User: How does a single small binder hold a surface that is greasy in one place, charged in another, and lined with a polar loop in between? Here are the sequences, numbered straight along each chain.
Target, a DUF493 domain-containing protein from Helicobacter: MQEIEGKPQIDYPTQWEYRIIGKDKKELEEIVKGIFPSSYTLKDGNTSHGGKFVSIVVSTEVASEEERNELFAKLKNHPHISMVL
Starting binder, a nanobody: QVQLVESGGGVVQPGRSLRLSCAASGSSFGVIDIGWYRQAPGKQRELVASILVVLDVTNYADSVKGRFTISRDNSKNTMYLQMNSLKPEDTAVYYCYADVYTISPSRGPRFYDYWGQGTQVTVSS

Expert: It has to match each patch with the right side chain. In the starting model, the binder's Phe111, in CDR3, lies against the target's Tyr18, Arg19, Val57 and Leu85, while its Asp99 forms a salt bridge with the target's Arg19. CDR2 covers the target's His49, Phe53 and Met83. Structures and outcomes here are all computed; no experiment has tested them.

User: Start with CDR3. If Tyr97Leu + Pro109Trp were made, would binding to the target suffer?

Expert: Yes, predicted binding would suffer, so the baseline stays. Tyr97 rests on the target's Asn46, and Leu97 hardly reaches it. Trp109 still touches the target's Met1, as Pro109 did. Leucine's lack of a polar group may suit Asn46 poorly, but the two replacements came together, so neither can be blamed alone.

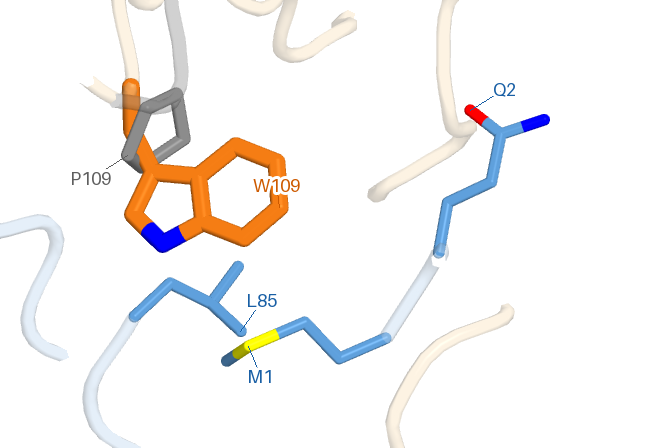
Pro109Trp close up, with the old side chain gray, the new one orange, and the target's Met1, Gln2 and Leu85 blue. Here and below, any dashes link polar atoms that lie close in one sampled model; the description keeps to bonds found in a majority of the models.

User: Up, down, or flat: predicted binding after Ser104Ala, also in CDR3?

Expert: Flat, and the baseline is unchanged. Neither Ser104 nor Ala104 has a lasting contact with the target, so removing one small hydroxyl probably costs nothing there.

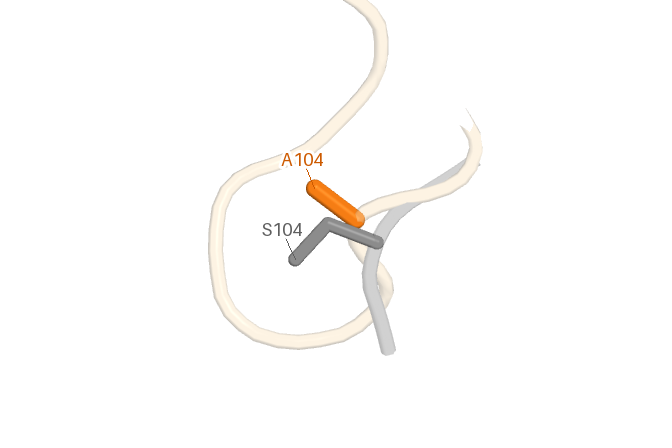
Ser104Ala close up, with no target residue near enough to be drawn.

User: Tell me plainly whether Leu52Val in CDR2 + Arg107Ser in CDR3 helps or harms the binder's binding.

Expert: Harms, according to the prediction; the baseline stays. Leu52 touches the target's His49 and Phe53, and its backbone hydrogen-bonds to His49. Val52 keeps only the contact with His49, perhaps because it is smaller. At position 107, both arginine and serine merely graze the target's Trp16. The pair leaves the blame unsettled.

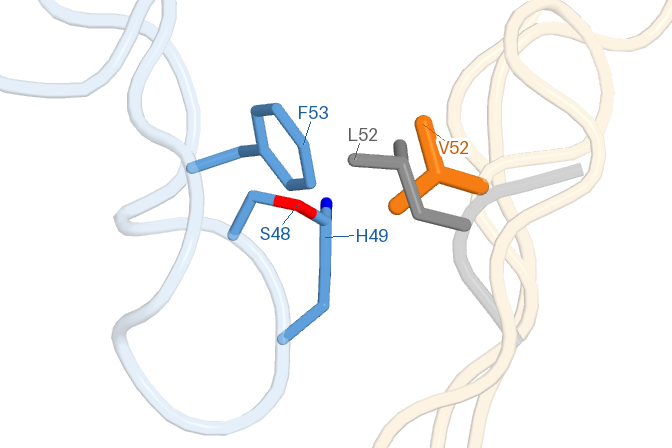
Leu52Val close up, beside the target's Ser48, His49 and Phe53.

User: If Asp33Gly in CDR1 + Arg107Ser were made, would binding suffer?

Expert: No, predicted binding would actually improve, and both replacements carry forward into the new baseline. That is surprising from the contacts: Asp33 hydrogen-bonds to the target's Ser48, and Gly33 has no side chain to replace that bond. Ser107 still only grazes the target. The contacts don't explain the gain. They do show that Arg107Ser can sit in an improved design, which shifts some suspicion for the previous variant onto Leu52Val.

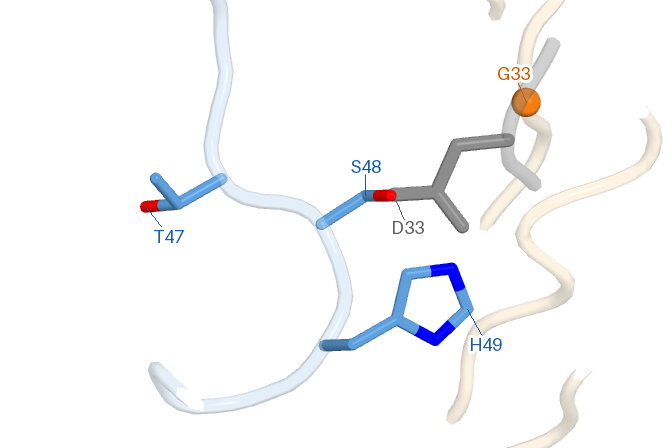
Asp33Gly close up, beside the target's Thr47, Ser48 and His49.

User: Up, down, or flat: binding after Phe111Thr + Asp113Tyr, both near the end of CDR3?

Expert: Down, and by a large margin in the prediction, so the baseline stays. Phe111 covers the target's Glu17, Tyr18, Arg19, Val57 and Leu85; Asp113 lightly meets Asn46. With both replaced, the model no longer places the binder reliably. Threonine is too small to cover what phenylalanine covers, a likely reason, though this pair can't separate it from Asp113Tyr.

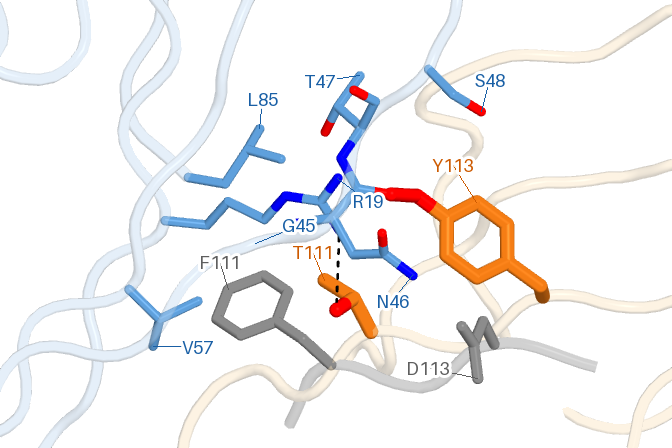
Phe111Thr and Asp113Tyr close up, with the target's Arg19, Gly45, Asn46, Thr47, Ser48, Val57 and Leu85.

User: Does Ser50Phe + Asn59Leu, both in CDR2, help or harm?

Expert: Harms, in the prediction, and the baseline stays. Ser50 hydrogen-bonds to the target's His49, and Asn59 hydrogen-bonds to that residue's backbone while also touching Lys52. Phe50 finds no lasting partner, and Leu59 keeps only Lys52. Two polar side chains have given way to greasy ones that cannot make those bonds, which probably matters, though their shares are unknown.

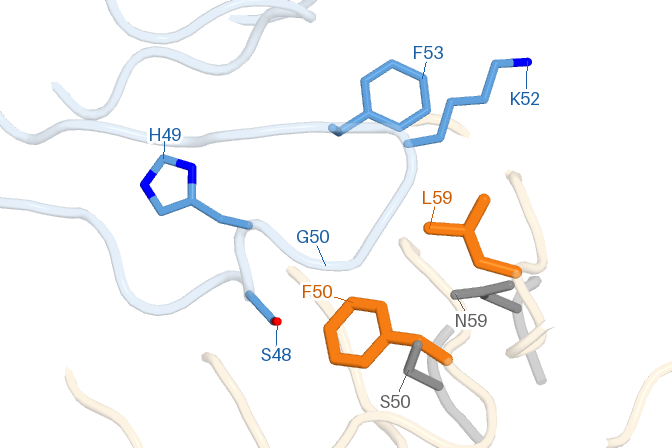
Asn59Leu and Ser50Phe close up, with the target's Ser48, His49, Gly50, Lys52 and Phe53.

User: Suppose Leu52Val returns, now joined by Ile103Leu in CDR3. Would binding suffer?

Expert: Yes, badly, by the prediction; the baseline stays. Leu52 reaches the target's Ile21, His49 and Phe53, whereas Val52 keeps only His49. Position 103 has no lasting target contact with either residue. The shorter valine may again leave the greasy patch less well filled, but Ile103Leu could also contribute.

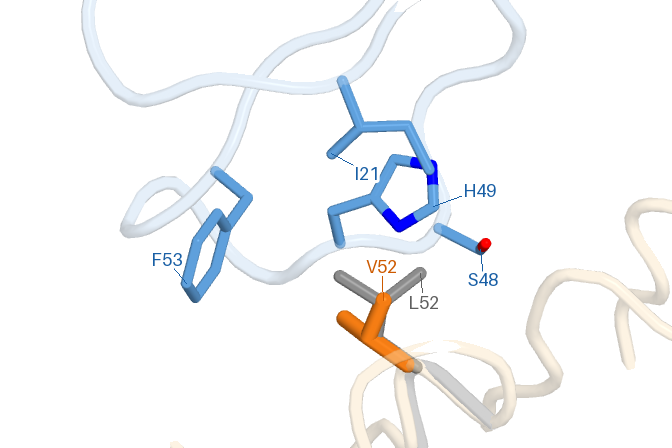
Leu52Val close up, beside the target's Ile21, Ser48, His49 and Phe53.

User: And Ile103Gly by itself: up, down, or flat?

Expert: Down, in the prediction, and the baseline stays. Ile103 makes no lasting contact in this baseline, and neither does Gly103. Ser50 and Asn59 adjust slightly around the target's His49 and Gly50, but nothing in the contacts accounts for the loss.

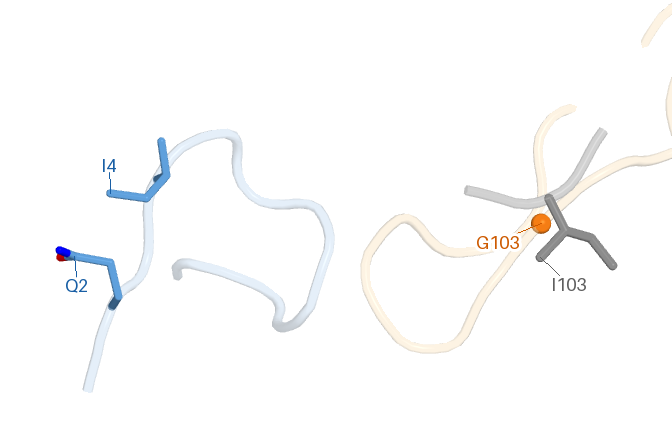
Ile103Gly close up, beside the target's Gln2 and Ile4.

User: Tell me plainly about Gly108Asp, further along CDR3. Help or harm?

Expert: Harms, and the predicted loss is large; the baseline stays. Gly108 only brushes the target's Trp16. Asp108 settles against that tryptophan but brings its negative charge close to the target's Glu17, also negative. Repulsion between them is the likely problem: more contact isn't better contact.

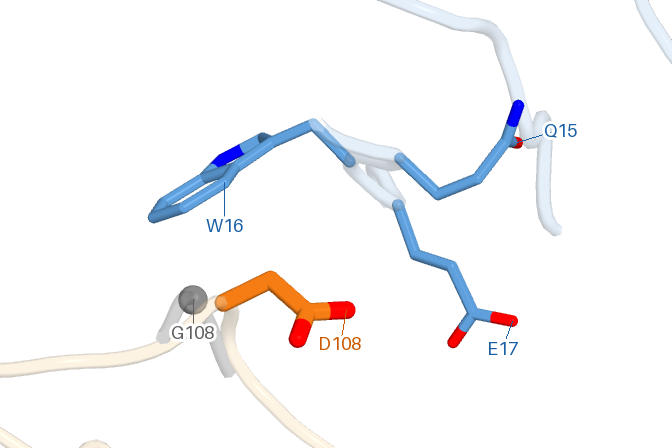
Gly108Asp close up, beside the target's Gln15, Trp16 and Glu17.

User: One position along, if Pro109Gln were made, would binding suffer?

Expert: No, predicted binding would improve, and Gln109 carries forward into the new baseline. Pro109 touches the target's Trp16. Gln109 keeps that contact, and its side chain also hydrogen-bonds to the backbone of the target's Glu17 and Leu85, while its own backbone pairs with Glu17's. A polar side chain probably suits this spot because it can make bonds that proline's cannot. The whole pose shifts too, bringing CDR1 to the target's Glu3 and Ile4, so the gain may not be entirely local.

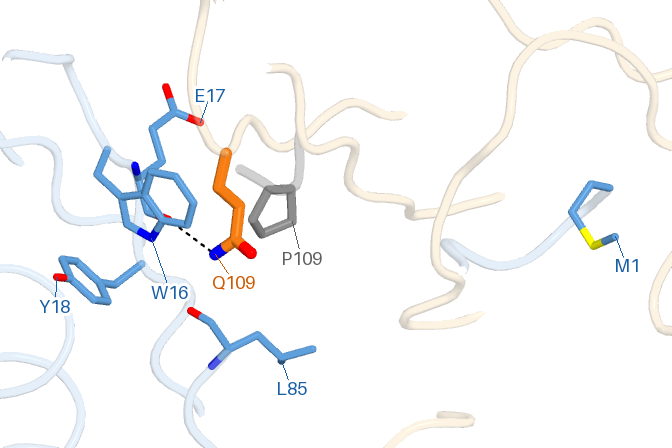
Pro109Gln close up, beside the target's Met1, Trp16, Glu17, Tyr18 and Leu85.

User: Up, down, or flat: binding after Phe29Arg in CDR1?

Expert: Flat, in the prediction, and the baseline stays. Phe29 lies on the target's Gln2 and pairs backbone to backbone with Ile4. Arg29 keeps only a light touch on Ile4. Small contacts come and go elsewhere, perhaps balancing out.

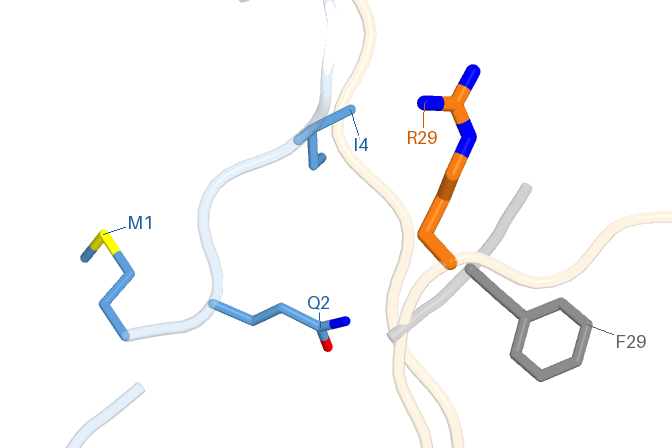
Phe29Arg close up, beside the target's Met1, Gln2 and Ile4.

User: Does Ser106Thr, in CDR3, help or harm?

Expert: Neither, really, by the prediction; the baseline stays. Serine and threonine both skim the target's Asp11 and Thr14. They share a hydroxyl and differ little in size, so a flat result is plausible.

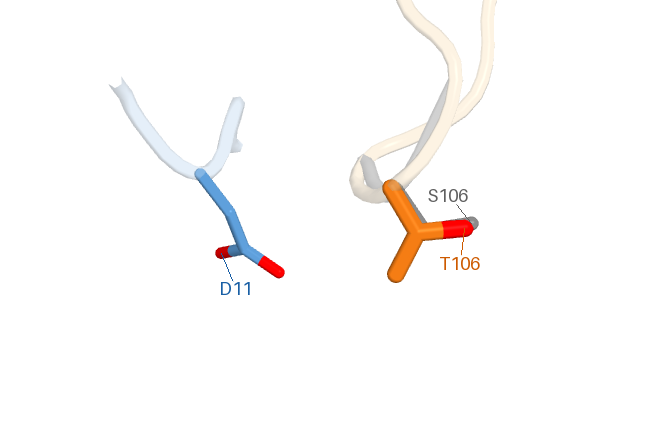
Ser106Thr close up, beside the target's Asp11.

User: In CDR2, would Leu55Tyr make binding suffer?

Expert: Yes, predicted binding would suffer, and the baseline stays. Leu55 touches the target's Phe53, Ser82 and Met83; Tyr55 holds only Met83. The bulkier, more polar tyrosine probably fits this greasy patch less well, and new contacts elsewhere, including two on the target's Met1, don't make up for it.

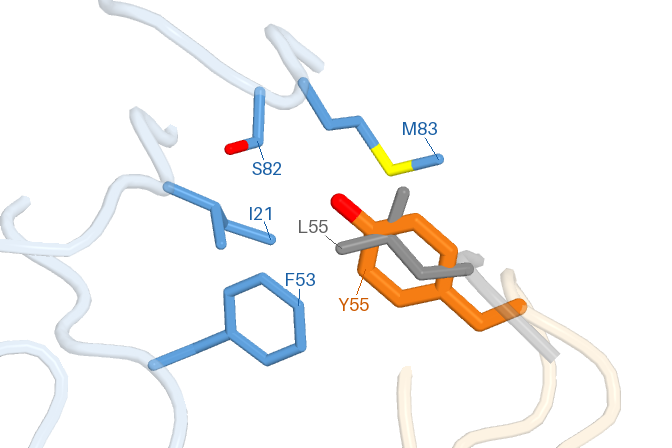
Leu55Tyr close up, beside the target's Ile21, Phe53, Ser82 and Met83.

User: What about Phe29Arg + Ser106Thr made together: up, down, or flat?

Expert: Up, in the prediction, and both carry forward into the new baseline. Each was flat alone, so the gain belongs to the pair. Here Arg29's side chain hydrogen-bonds to the backbone of the target's Ile4 and Gly6, and neighboring binder residues gather around Met1 and Gln2. Arginine's long, polar side chain plausibly helps, but Thr106 touches no more than Ser106 did, so why the pair is needed remains unclear.

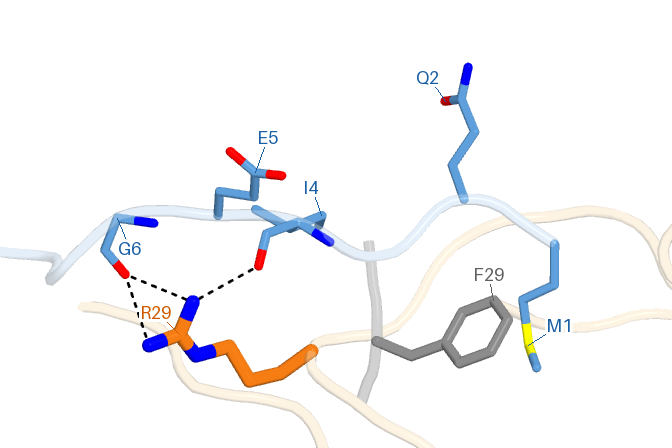
Phe29Arg close up, beside the target's Met1, Gln2, Ile4, Glu5 and Gly6.

User: Tell me plainly whether Ser28Asp in CDR1 + Thr106Ser helps or harms.

Expert: Harms, by the prediction, so the baseline stays. Ser28 pairs backbone to backbone with the target's Gln2 and Ile4. Asp28 keeps no lasting contact, and nearby contacts with Met1 and Gln2 vanish too. Aspartate's added charge may be unwelcome here, but Thr106 was reversed at the same time, so the cause is shared.

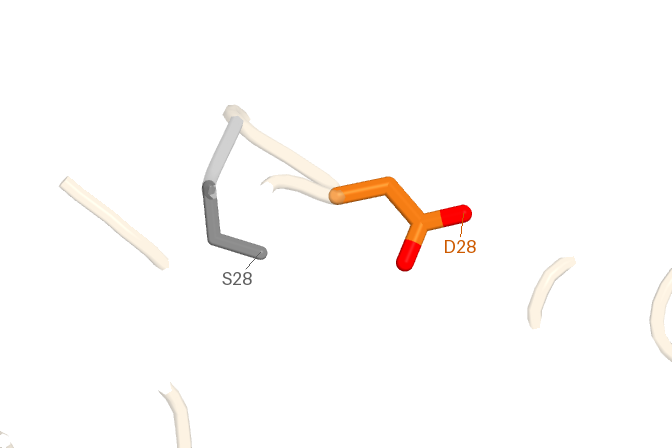
Ser28Asp close up, the old binder laid onto the new pose, with no target residue near enough to be drawn.

User: If Asp99Gln + Pro105Asn were made in CDR3, would binding suffer?

Expert: Yes, severely, in the prediction; the baseline stays. Asp99 forms a salt bridge with the target's Arg19 and a hydrogen bond with Ser48. Pro105 rests on Pro8 and pairs with Asp11 through its backbone. After both replacements the model finds no dependable placement. Glutamine is neutral, so it cannot keep the salt bridge, a probable cause, though Pro105Asn may share it.

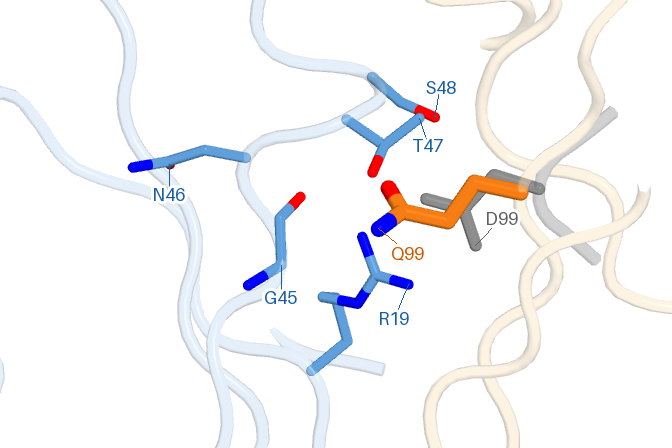
Asp99Gln close up, the variant laid onto the earlier design's pose, with the target's Arg19, Gly45, Asn46, Thr47 and Ser48.

User: Up, down, or flat: binding after Ser104Thr + Thr106Asp?

Expert: Flat, as predicted, and the baseline stays. Position 104 still only grazes the target's Ile10, and position 106 still only grazes Asp11 and Thr14. With such light contact, both changes are probably tolerated.

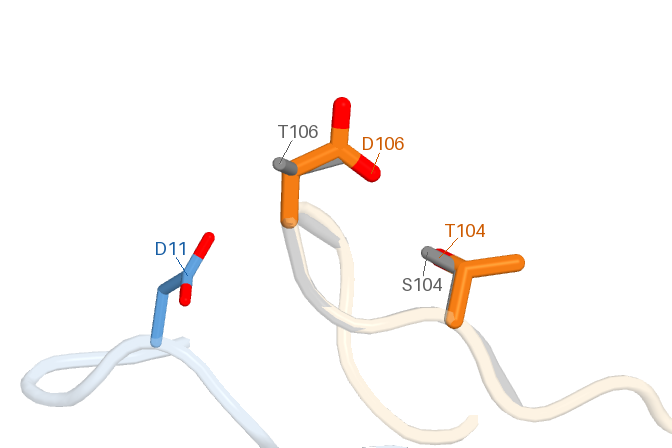
Thr106Asp and Ser104Thr close up, beside the target's Asp11.

User: Does Phe111Ser, alone this time, help or harm?

Expert: Harms, with a large predicted loss; the baseline stays. Phe111 spans the target's Glu17, Tyr18, Arg19, Val57 and Leu85, and its backbone hydrogen-bonds to Glu17 and Lys43. With Ser111 the model loses a reliable pose. Serine is small and polar, a poor substitute for a broad aromatic ring, and here no second replacement clouds the result.

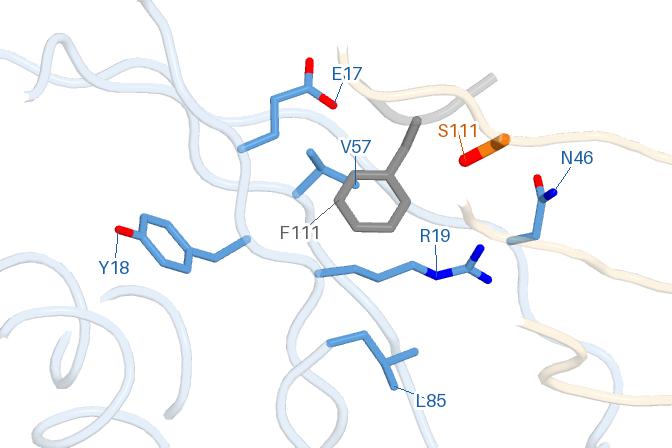
Phe111Ser close up, beside the target's Glu17, Tyr18, Arg19, Asn46, Val57 and Leu85.

User: Which design stands as the best overall?

Expert: The current baseline, which differs from the start by Phe29Arg, Asp33Gly, Ser106Thr, Arg107Ser and Pro109Gln. Its predicted binding is far better than the starting design's.
Best design: QVQLVESGGGVVQPGRSLRLSCAASGSSRGVIGIGWYRQAPGKQRELVASILVVLDVTNYADSVKGRFTISRDNSKNTMYLQMNSLKPEDTAVYYCYADVYTISPTSGQRFYDYWGQGTQVTVSS

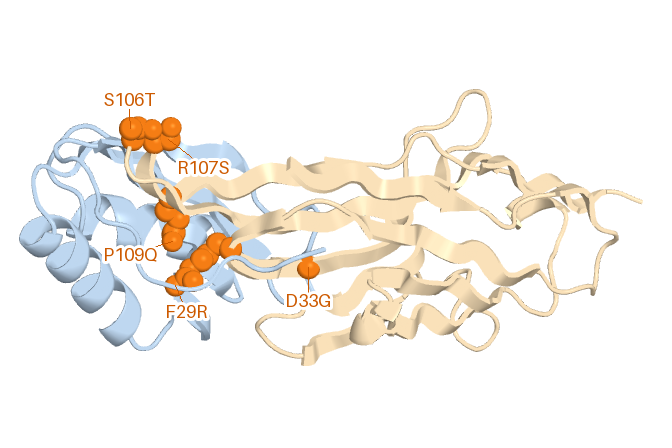
The whole complex, target pale blue and binder pale orange, with the side chains that differ from the start as orange spheres.

User: So what does this target want from a binder?

Expert: The predictions favor a large aromatic at 111, where phenylalanine covers the target's Tyr18, Arg19, Val57 and Leu85; serine alone there is ruinous. They favor a negative charge at 99 to meet Arg19, though its loss was tested only alongside Pro105Asn.

In CDR2, leucine suits 55 better than tyrosine, and probably 52 better than valine, against the greasy patch around Phe53. Small or polar residues at 50 and 59 look safer than greasy ones near His49, although those two were only changed together.

At 109, a polar side chain that can bond to the target's backbone, such as glutamine, is favored. Next door, keep 108 free of negative charge, because Glu17 is close. Keep isoleucine at 103 rather than glycine, even though the contacts don't say why.

At the target's first few residues, Arg29 looks useful in company with Thr106, and Ser28 seems safer than aspartate. Gly33 with Ser107 is favored as a pair, for reasons still unclear. Positions 104 and 106 touch the target so lightly that most changes there matter little, apart from that partnership with Arg29.